A binder for this site on the hydroxyacylglutathione hydrolase GloC, from unclassified Lentisphaerota, had to match a chemically mixed surface. Its loops placed aromatic and aliphatic side chains beside charged groups and exposed backbone, so covering the nonpolar patches had to be reconciled with satisfying their polar neighbors. Every effect on binding described here is a prediction, drawn from structures that were themselves modeled.

Target sequence: MENFRVIPVGMLAVNCYLVLDEAAERLFVVDPGDDADLIVAAAREMPHREAVILLTHAHVDHIGAVPEVARALKVKTVWLAPGDVPMYGSPSNNLLPYLAAVAGLPPTVSEWPWRDPELLSTPGHSRGGSCFYFRSRKILLSGDTLFAGSVGRTDFPGGDFALLEQGIREKILTLPDEVKVYPGHGPATTVGAERRNNPYLV

Starting nanobody: QVQLVESGGGLVQPRGSLRLSCAASGFTFSIDNPSWYRQAPGKEREMVSTIRTGGGRINYSDSVKGRFTISRDNAKNTVYLHMNSLKPEDTAVYYCNAFVGLARPWGQGTQVTVSS

In silico complex, binder last:
Amino acid sequence: MENFRVIPVGMLAVNCYLVLDEAAERLFVVDPGDDADLIVAAAREMPHREAVILLTHAHVDHIGAVPEVARALKVKTVWLAPGDVPMYGSPSNNLLPYLAAVAGLPPTVSEWPWRDPELLSTPGHSRGGSCFYFRSRKILLSGDTLFAGSVGRTDFPGGDFALLEQGIREKILTLPDEVKVYPGHGPATTVGAERRNNPYLV
Amino acid sequence: QVQLVESGGGLVQPRGSLRLSCAASGFTFSIDNPSWYRQAPGKEREMVSTIRTGGGRINYSDSVKGRFTISRDNAKNTVYLHMNSLKPEDTAVYYCNAFVGLARPWGQGTQVTVSS
Repeated sequence: MENFRVIPVGMLAVNCYLVLDEAAERLFVVDPGDDADLIVAAAREMPHREAVILLTHAHVDHIGAVPEVARALKVKTVWLAPGDVPMYGSPSNNLLPYLAAVAGLPPTVSEWPWRDPELLSTPGHSRGGSCFYFRSRKILLSGDTLFAGSVGRTDFPGGDFALLEQGIREKILTLPDEVKVYPGHGPATTVGAERRNNPYLV
Repeated sequence: QVQLVESGGGLVQPRGSLRLSCAASGFTFSIDNPSWYRQAPGKEREMVSTIRTGGGRINYSDSVKGRFTISRDNAKNTVYLHMNSLKPEDTAVYYCNAFVGLARPWGQGTQVTVSS
């Protein structure tokens, strides 16, 4: 679809999503984790007057291209939930030897002015883990909260499985079955399929 | 990019046995919280077995309980699915899915065919 692109980026194959709101001429760039040149090239094929970066959470593999993408697309707004702000700029936010902490990160905002997508707060993989629900498109960008057949790991700092499970049940599994779930890693799924079959939730 | 690679599939007679293997390619991270799924033609992908967070609790689907065993070898950084008493209805592509660092990749799958 011209208005929706998935770009797996970096060594860990993070799914960067490009979602164009045509009426607003606004491009949402979700989790620009790496490979800024690929992301920018795709964004420039999607006509827009404004680009906004939305971060599902601040683990290093989801933010690695934020500085370069923000500069190239003249992004004025990088959104991150308050709970992940301490991690975002932290030098300990790394995955050595493979991923160093990201230098030159722009500041984030935590205000949510958009009606579409809707913000779903789903902490537990990280303190500020979030999903973005594009109701009109029937899609959910779930970051590392919900995967096809799995859920986010909770054994890193800020992890809490009970909190993650609660957020998934209350905020995601209450959506219509046909809502398509686009995770931070791996293939798409649906709310209905995960309600029926996800072994971490049944 | 991070990959999981399954191996060990093949053609086997009913009541036979196979061992599937799953390993990460190109990384030294441990393989954590692994699951095996399978998908027969025209069907949804279904869970076969998983090792869950919090002490390694192991779940099996009802259709494989008592016949299949999930295990891991930490020294080899490899996950196994030991399949015994195989039936024609076990015919499917078998997929591994696990954490490798911050990622949760799927493998490309390995075909298991049980003759009828």

Numbering runs sequentially along each chain, without an antibody scheme. Substitutions and unlabeled residues belong to the nanobody, and target residues are marked as such. Each design was built on, and compared with, the best design so far.

## Design 1

With D32S in CDR1 and R104N in CDR3, the design ranked far worse than the start. Asp32 had formed a salt bridge with target Arg153, while Arg104 had lain against target Phe147 and hydrogen-bonded to target Ser150. Serine could not supply the charge pairing, but no reliable pose emerged to show what had changed.

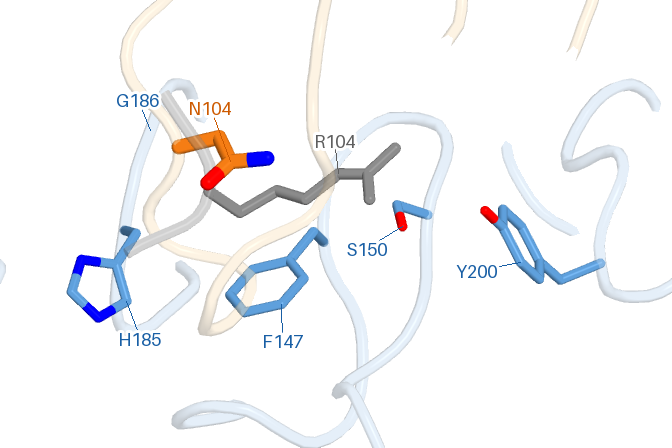
R104N overlaid on the earlier pose near target Phe147 and Ser150, with the old side chain gray, the new one orange and target residues blue. In every panel, a dashed line is a polar contact in that particular model; a bond that most other predictions lack is treated as absent in the text.

## Design 2

The CDR2 substitutions T50V and R52Y sent computed binding sharply down. Thr50 had grazed target Pro199, and Arg52 had rested on target Tyr200. The pair removed a hydroxyl and a positive charge, but the binder could not be placed with confidence, leaving the cause open.

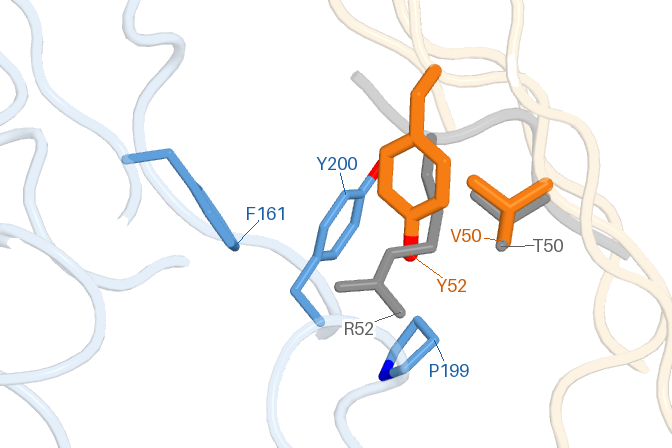
T50V and R52Y with target Phe161, Pro199 and Tyr200.

## Design 3

Combining F27L in CDR1 with R104I gave an expected binder much weaker than the start. Phe27 had contacted target Met11, Leu12 and Tyr98, and isoleucine could not reproduce the hydrogen bond from Arg104 to target Ser150. The modeled arrangement was too uncertain to reveal new contacts.

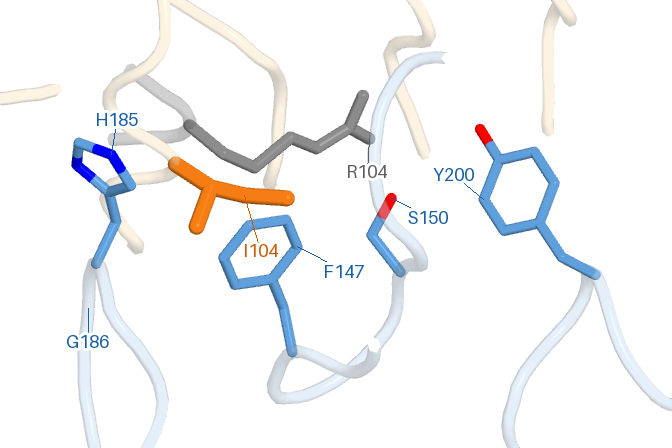
R104I near target Phe147, Ser150 and His185.

## Design 4

F99Y and R104T, both in CDR3, ranked far worse. Phe99 had sat against target Gly152 and Arg153, where an added hydroxyl might have been hard to accommodate, and threonine lacked the reach of arginine. Without a dependable pose, these explanations remained conjecture.

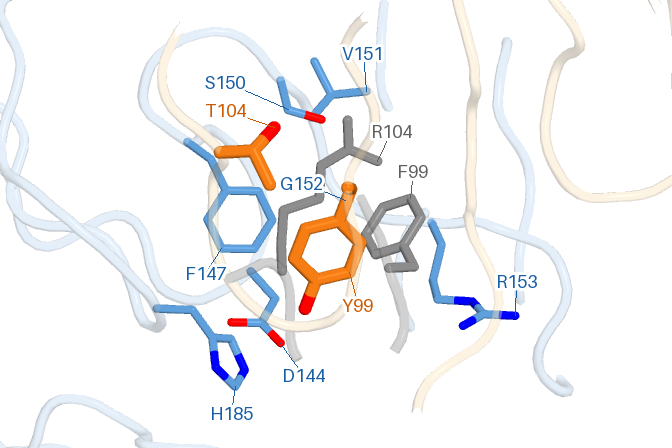
F99Y and R104T with target Phe147, Ser150, Gly152 and Arg153.

## Design 5

Computed binding fell steeply with D32E and R104Y. Glu32 kept the negative charge but only brushed target Arg153, losing the salt bridge. Tyr104 contacted target Phe147, Ser150 and His185 without the former hydrogen bond, while Ala103 left that histidine and Phe99 reached target Phe147. The added packing apparently did not offset the lost polar interactions.

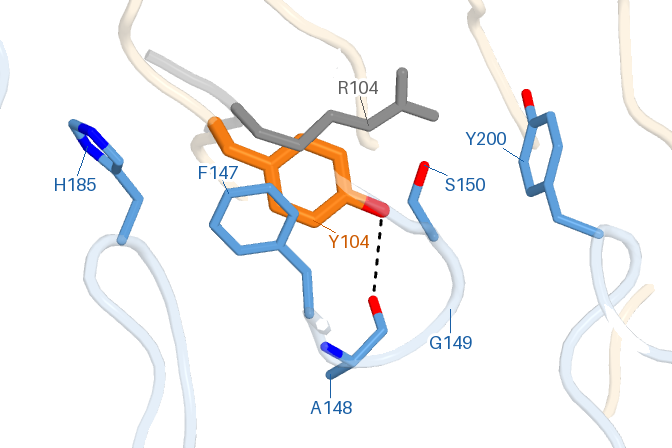
R104Y beside target Phe147, Ser150 and His185.

## Design 6

G55D in CDR2, together with F99N and R104N, ranked better and became the best design so far. Asn99 stayed against target Arg153 and hydrogen-bonded to the backbone of target Val151, which the phenylalanine side chain could not do. Asn104 retained only target Phe147, and position 55 had no steady contact before or after.

Elsewhere, Ser30 gained a hydrogen bond to target Arg153, and Asn33 a backbone hydrogen bond with target Tyr200. These gains may have outweighed the costs: Thr28 lost its hydrogen bonds to target Tyr98, and Asp32 lost its salt bridge and lay near the like-charged target Asp155. R104N had also appeared in design 1, so its effect probably depended on its partners.

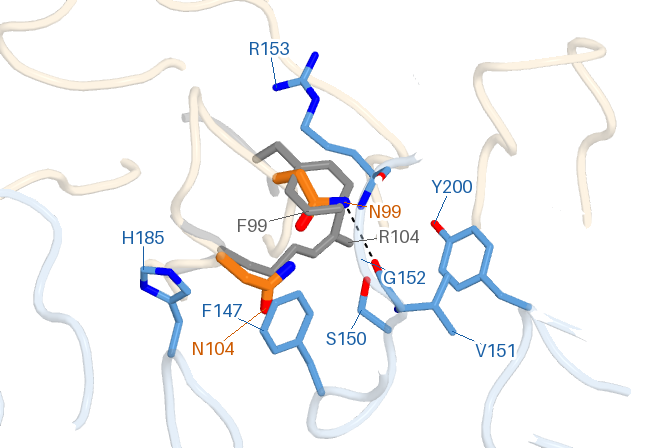
F99N and R104N with target Phe147, Val151 and Arg153.

## Design 7

Adding F29G in CDR1 and N104Y produced a far weaker predicted binder. Glycine gave up the contacts of Phe29 with target Leu95 and Tyr98, while Val2 lost target Met11 and Leu12. These nonpolar losses may have dominated, although Tyr104 covered more surface and hydrogen-bonded to the backbone of target Ala148. Arg52 also acquired a salt bridge with target Glu165, but approached the like-charged target Arg169.

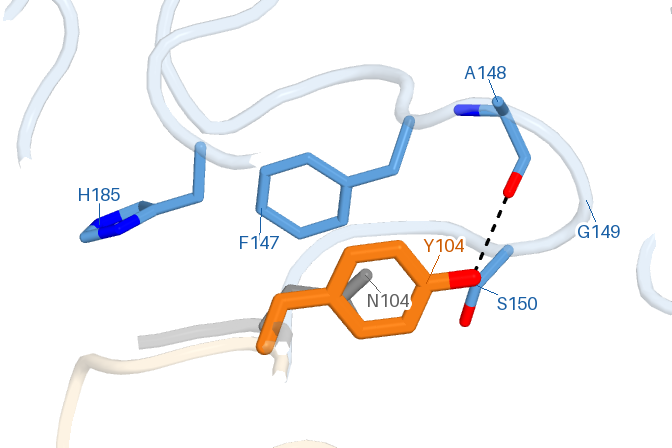
N104Y near target Phe147, Ala148, Ser150 and His185.

## Design 8

With F27I and the CDR2 substitution G54E, computed binding went up, and both were carried forward. Ile27 kept target Tyr98 but released target Met11, and Thr28 recovered its backbone hydrogen bond to the tyrosine. Glu54 reached target Phe161, presumably through its methylene groups, where glycine had made no steady contact. Either substitution could have accounted for the gain.

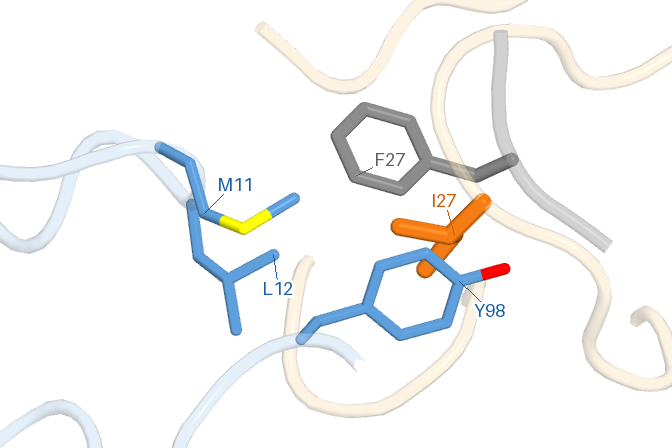
F27I with target Met11, Leu12 and Tyr98.

## Design 9

S35T in CDR1 and L102I in CDR3 ranked far below design 8. Like leucine, Ile102 contacted target Leu12, His59, Asp61, Leu95 and Phe156 and kept a backbone hydrogen bond with target His185. Thr35 even gained a hydrogen bond to target Tyr200. The contacts did not explain the decline, though both new side chains branch near the backbone and might have fitted less comfortably.

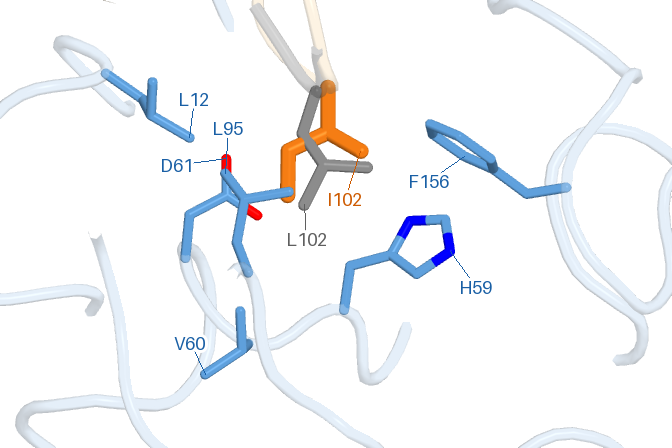
L102I among target Leu12, His59, Asp61, Leu95 and Phe156.

## Design 10

The design carrying S30R in CDR1 and N104Y was expected to bind much more weakly. Ser30 had hydrogen-bonded to target Arg153, whereas Arg30 made no steady contact, possibly because of charge repulsion. Asn33 and Pro34 also lost their backbone hydrogen bonds with target Tyr200. A hydrogen bond from Tyr104 to target Ser150 did not appear to compensate, nor did salt bridges from Asp32 and Glu44 to target Arg153 and Arg196, respectively.

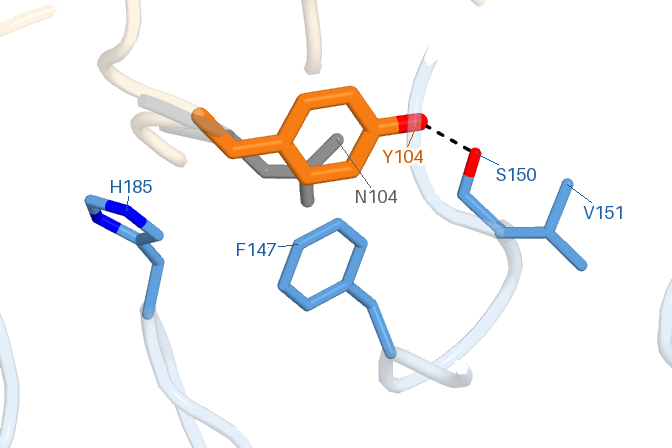
N104Y with target Phe147, Ser150 and His185.

## Design 11

L102Y and A103Y in CDR3 lowered computed binding greatly. Tyr102 kept the contacts of leucine, and Tyr103 extended from target Leu12 to target Ala13 and His185. However, Gln1 and Val2 lost interactions with target Met11, and Ile51 lost its backbone hydrogen bond with target Tyr200, suggesting that the bulky rings had shifted the binder.

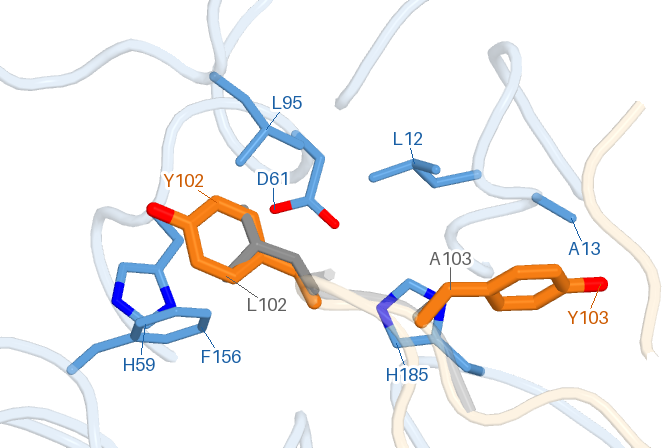
L102Y and A103Y near target Leu12, Ala13, His59 and His185.

## Design 12

Pairing T28S in CDR1 with N104Y ranked far worse and yielded no trustworthy pose. Thr28 had bonded to target Tyr98 through backbone, which serine could in principle preserve. Suspicion therefore fell on Tyr104, which had accompanied a large decline in every design containing it, though never as the sole substitution.

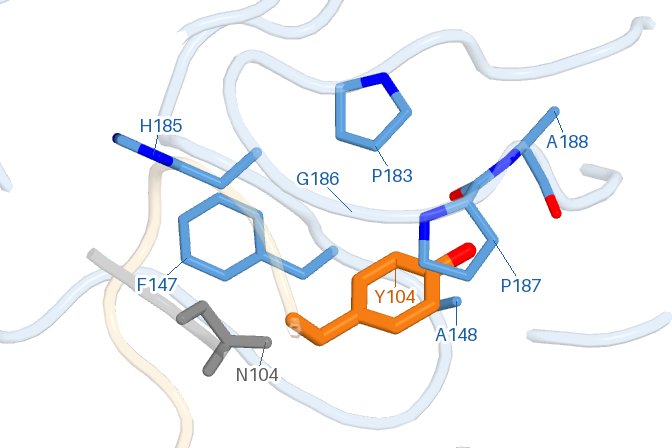
N104Y overlaid on the earlier pose near target Phe147, Ala148 and His185.

## Design 13

A much weaker binder was predicted for L102A with N104S. Ala102 preserved the backbone hydrogen bond with target His185 but lost all the packing of leucine, whereas Ser104 still touched target Phe147. Ile51 also lost its bond to target Tyr200. The vacated space around position 102 was the likeliest cause.

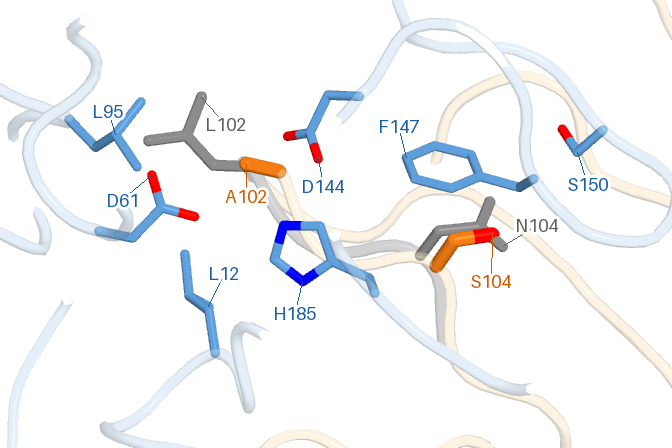
L102A and N104S with target Leu12, Asp61, Leu95 and Phe147.

## Design 14

G26N in CDR1 and R52K left computed binding about level, and neither was kept. Lys52 lay against target Phe161 and Tyr200 as arginine had, suggesting that either long, positive side chain could serve. Position 26 remained peripheral, with asparagine only skimming target Tyr98.

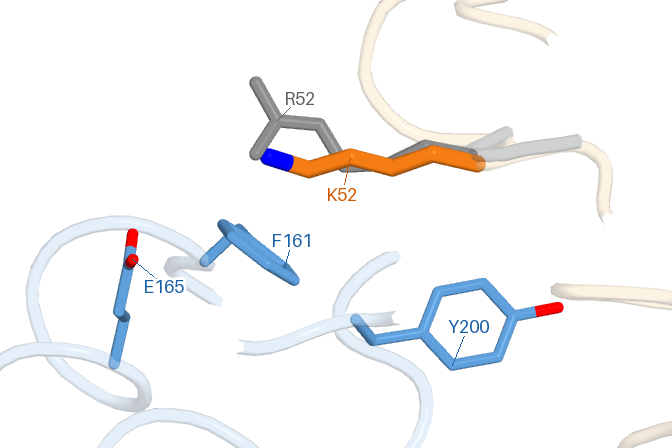
R52K beside target Phe161, Glu165 and Tyr200.

## Design 15

T28Y and S35E in CDR1, combined with L102T, ranked far worse. Tyr28 lost the backbone hydrogen bond to target Tyr98, and Glu35 found no steady partner. Thr102 hydrogen-bonded to target Arg153 and His185 but abandoned the wider packing of leucine. Pro34, Thr50 and Ile51 also lost interactions with target Tyr200, so the damage was probably spread across the interface.

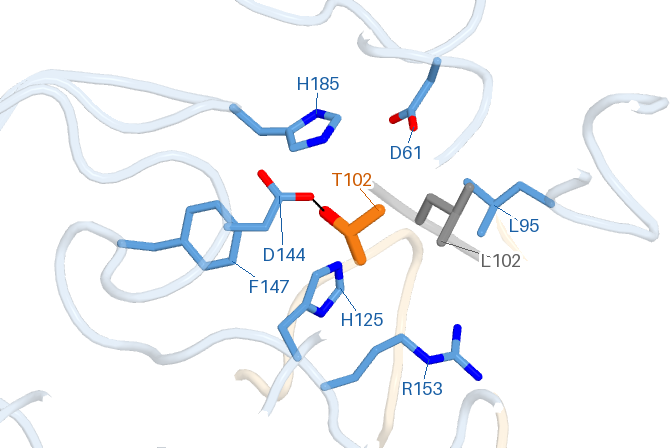
L102T near target Asp61, Leu95, Arg153 and His185.

## Design 16

With G26L and E54Y, the design was expected to be a stronger binder than design 8 and replaced it. Leu26, like glycine, made only marginal contact with target Met11 and Tyr98. Tyr54 kept the contact with target Phe161, and an aromatic ring plausibly suited that partner better than a charged side chain, although the contacts did not establish why the ranking rose.

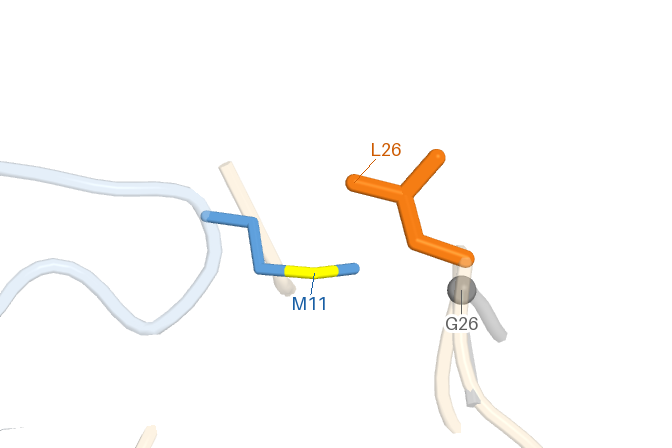
G26L next to target Met11.

## The resulting interface

Design 16 was the best overall. It carried G26L, F27I, G54Y, G55D, F99N and R104N, ranked far better than the start, and had a confidently predicted interface.

Final nanobody: QVQLVESGGGLVQPRGSLRLSCAASLITFSIDNPSWYRQAPGKEREMVSTIRTYDGRINYSDSVKGRFTISRDNAKNTVYLHMNSLKPEDTAVYYCNANVGLANPWGQGTQVTVSS

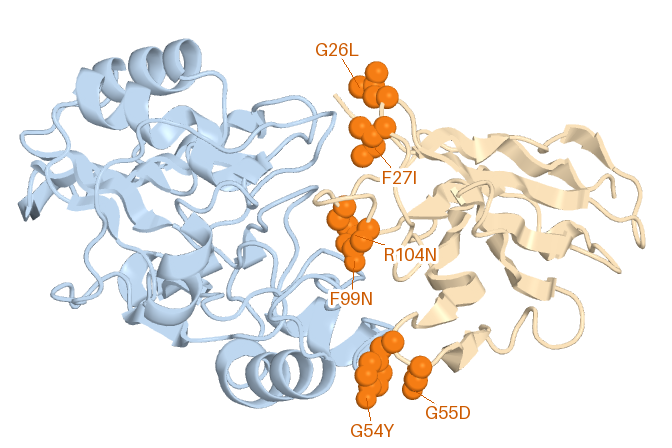
The final complex, with the target pale blue, the binder pale orange and side chains differing from the start as orange spheres.

Because substitutions were always made together, the preferences at individual positions remained inferences. In CDR3, the predictions favored leucine at 102, set among target His59, Asp61, Leu95 and Phe156, with a small alanine beside it. They also favored asparagine at 99, bonded to the backbone of target Val151, together with a compact asparagine at 104 against target Phe147.

In CDR1, the favored pattern was nonpolar Ile27 against target Tyr98, Phe29 against target Leu95 and Phe156, and small, polar Ser30 bonded to target Arg153. In CDR2, it was arginine or lysine at 52 and tyrosine at 54, both meeting target Phe161. Backbone hydrogen bonds completed the interface, linking Val2 to target Met11 and Asn33, Pro34 and Ile51 to target Tyr200.

The predictions argued against designs that replaced Leu102, removed the ring at 29, placed arginine at 30 or introduced tyrosine at 104. Extra local contacts did not rescue designs that loosened the backbone interactions elsewhere.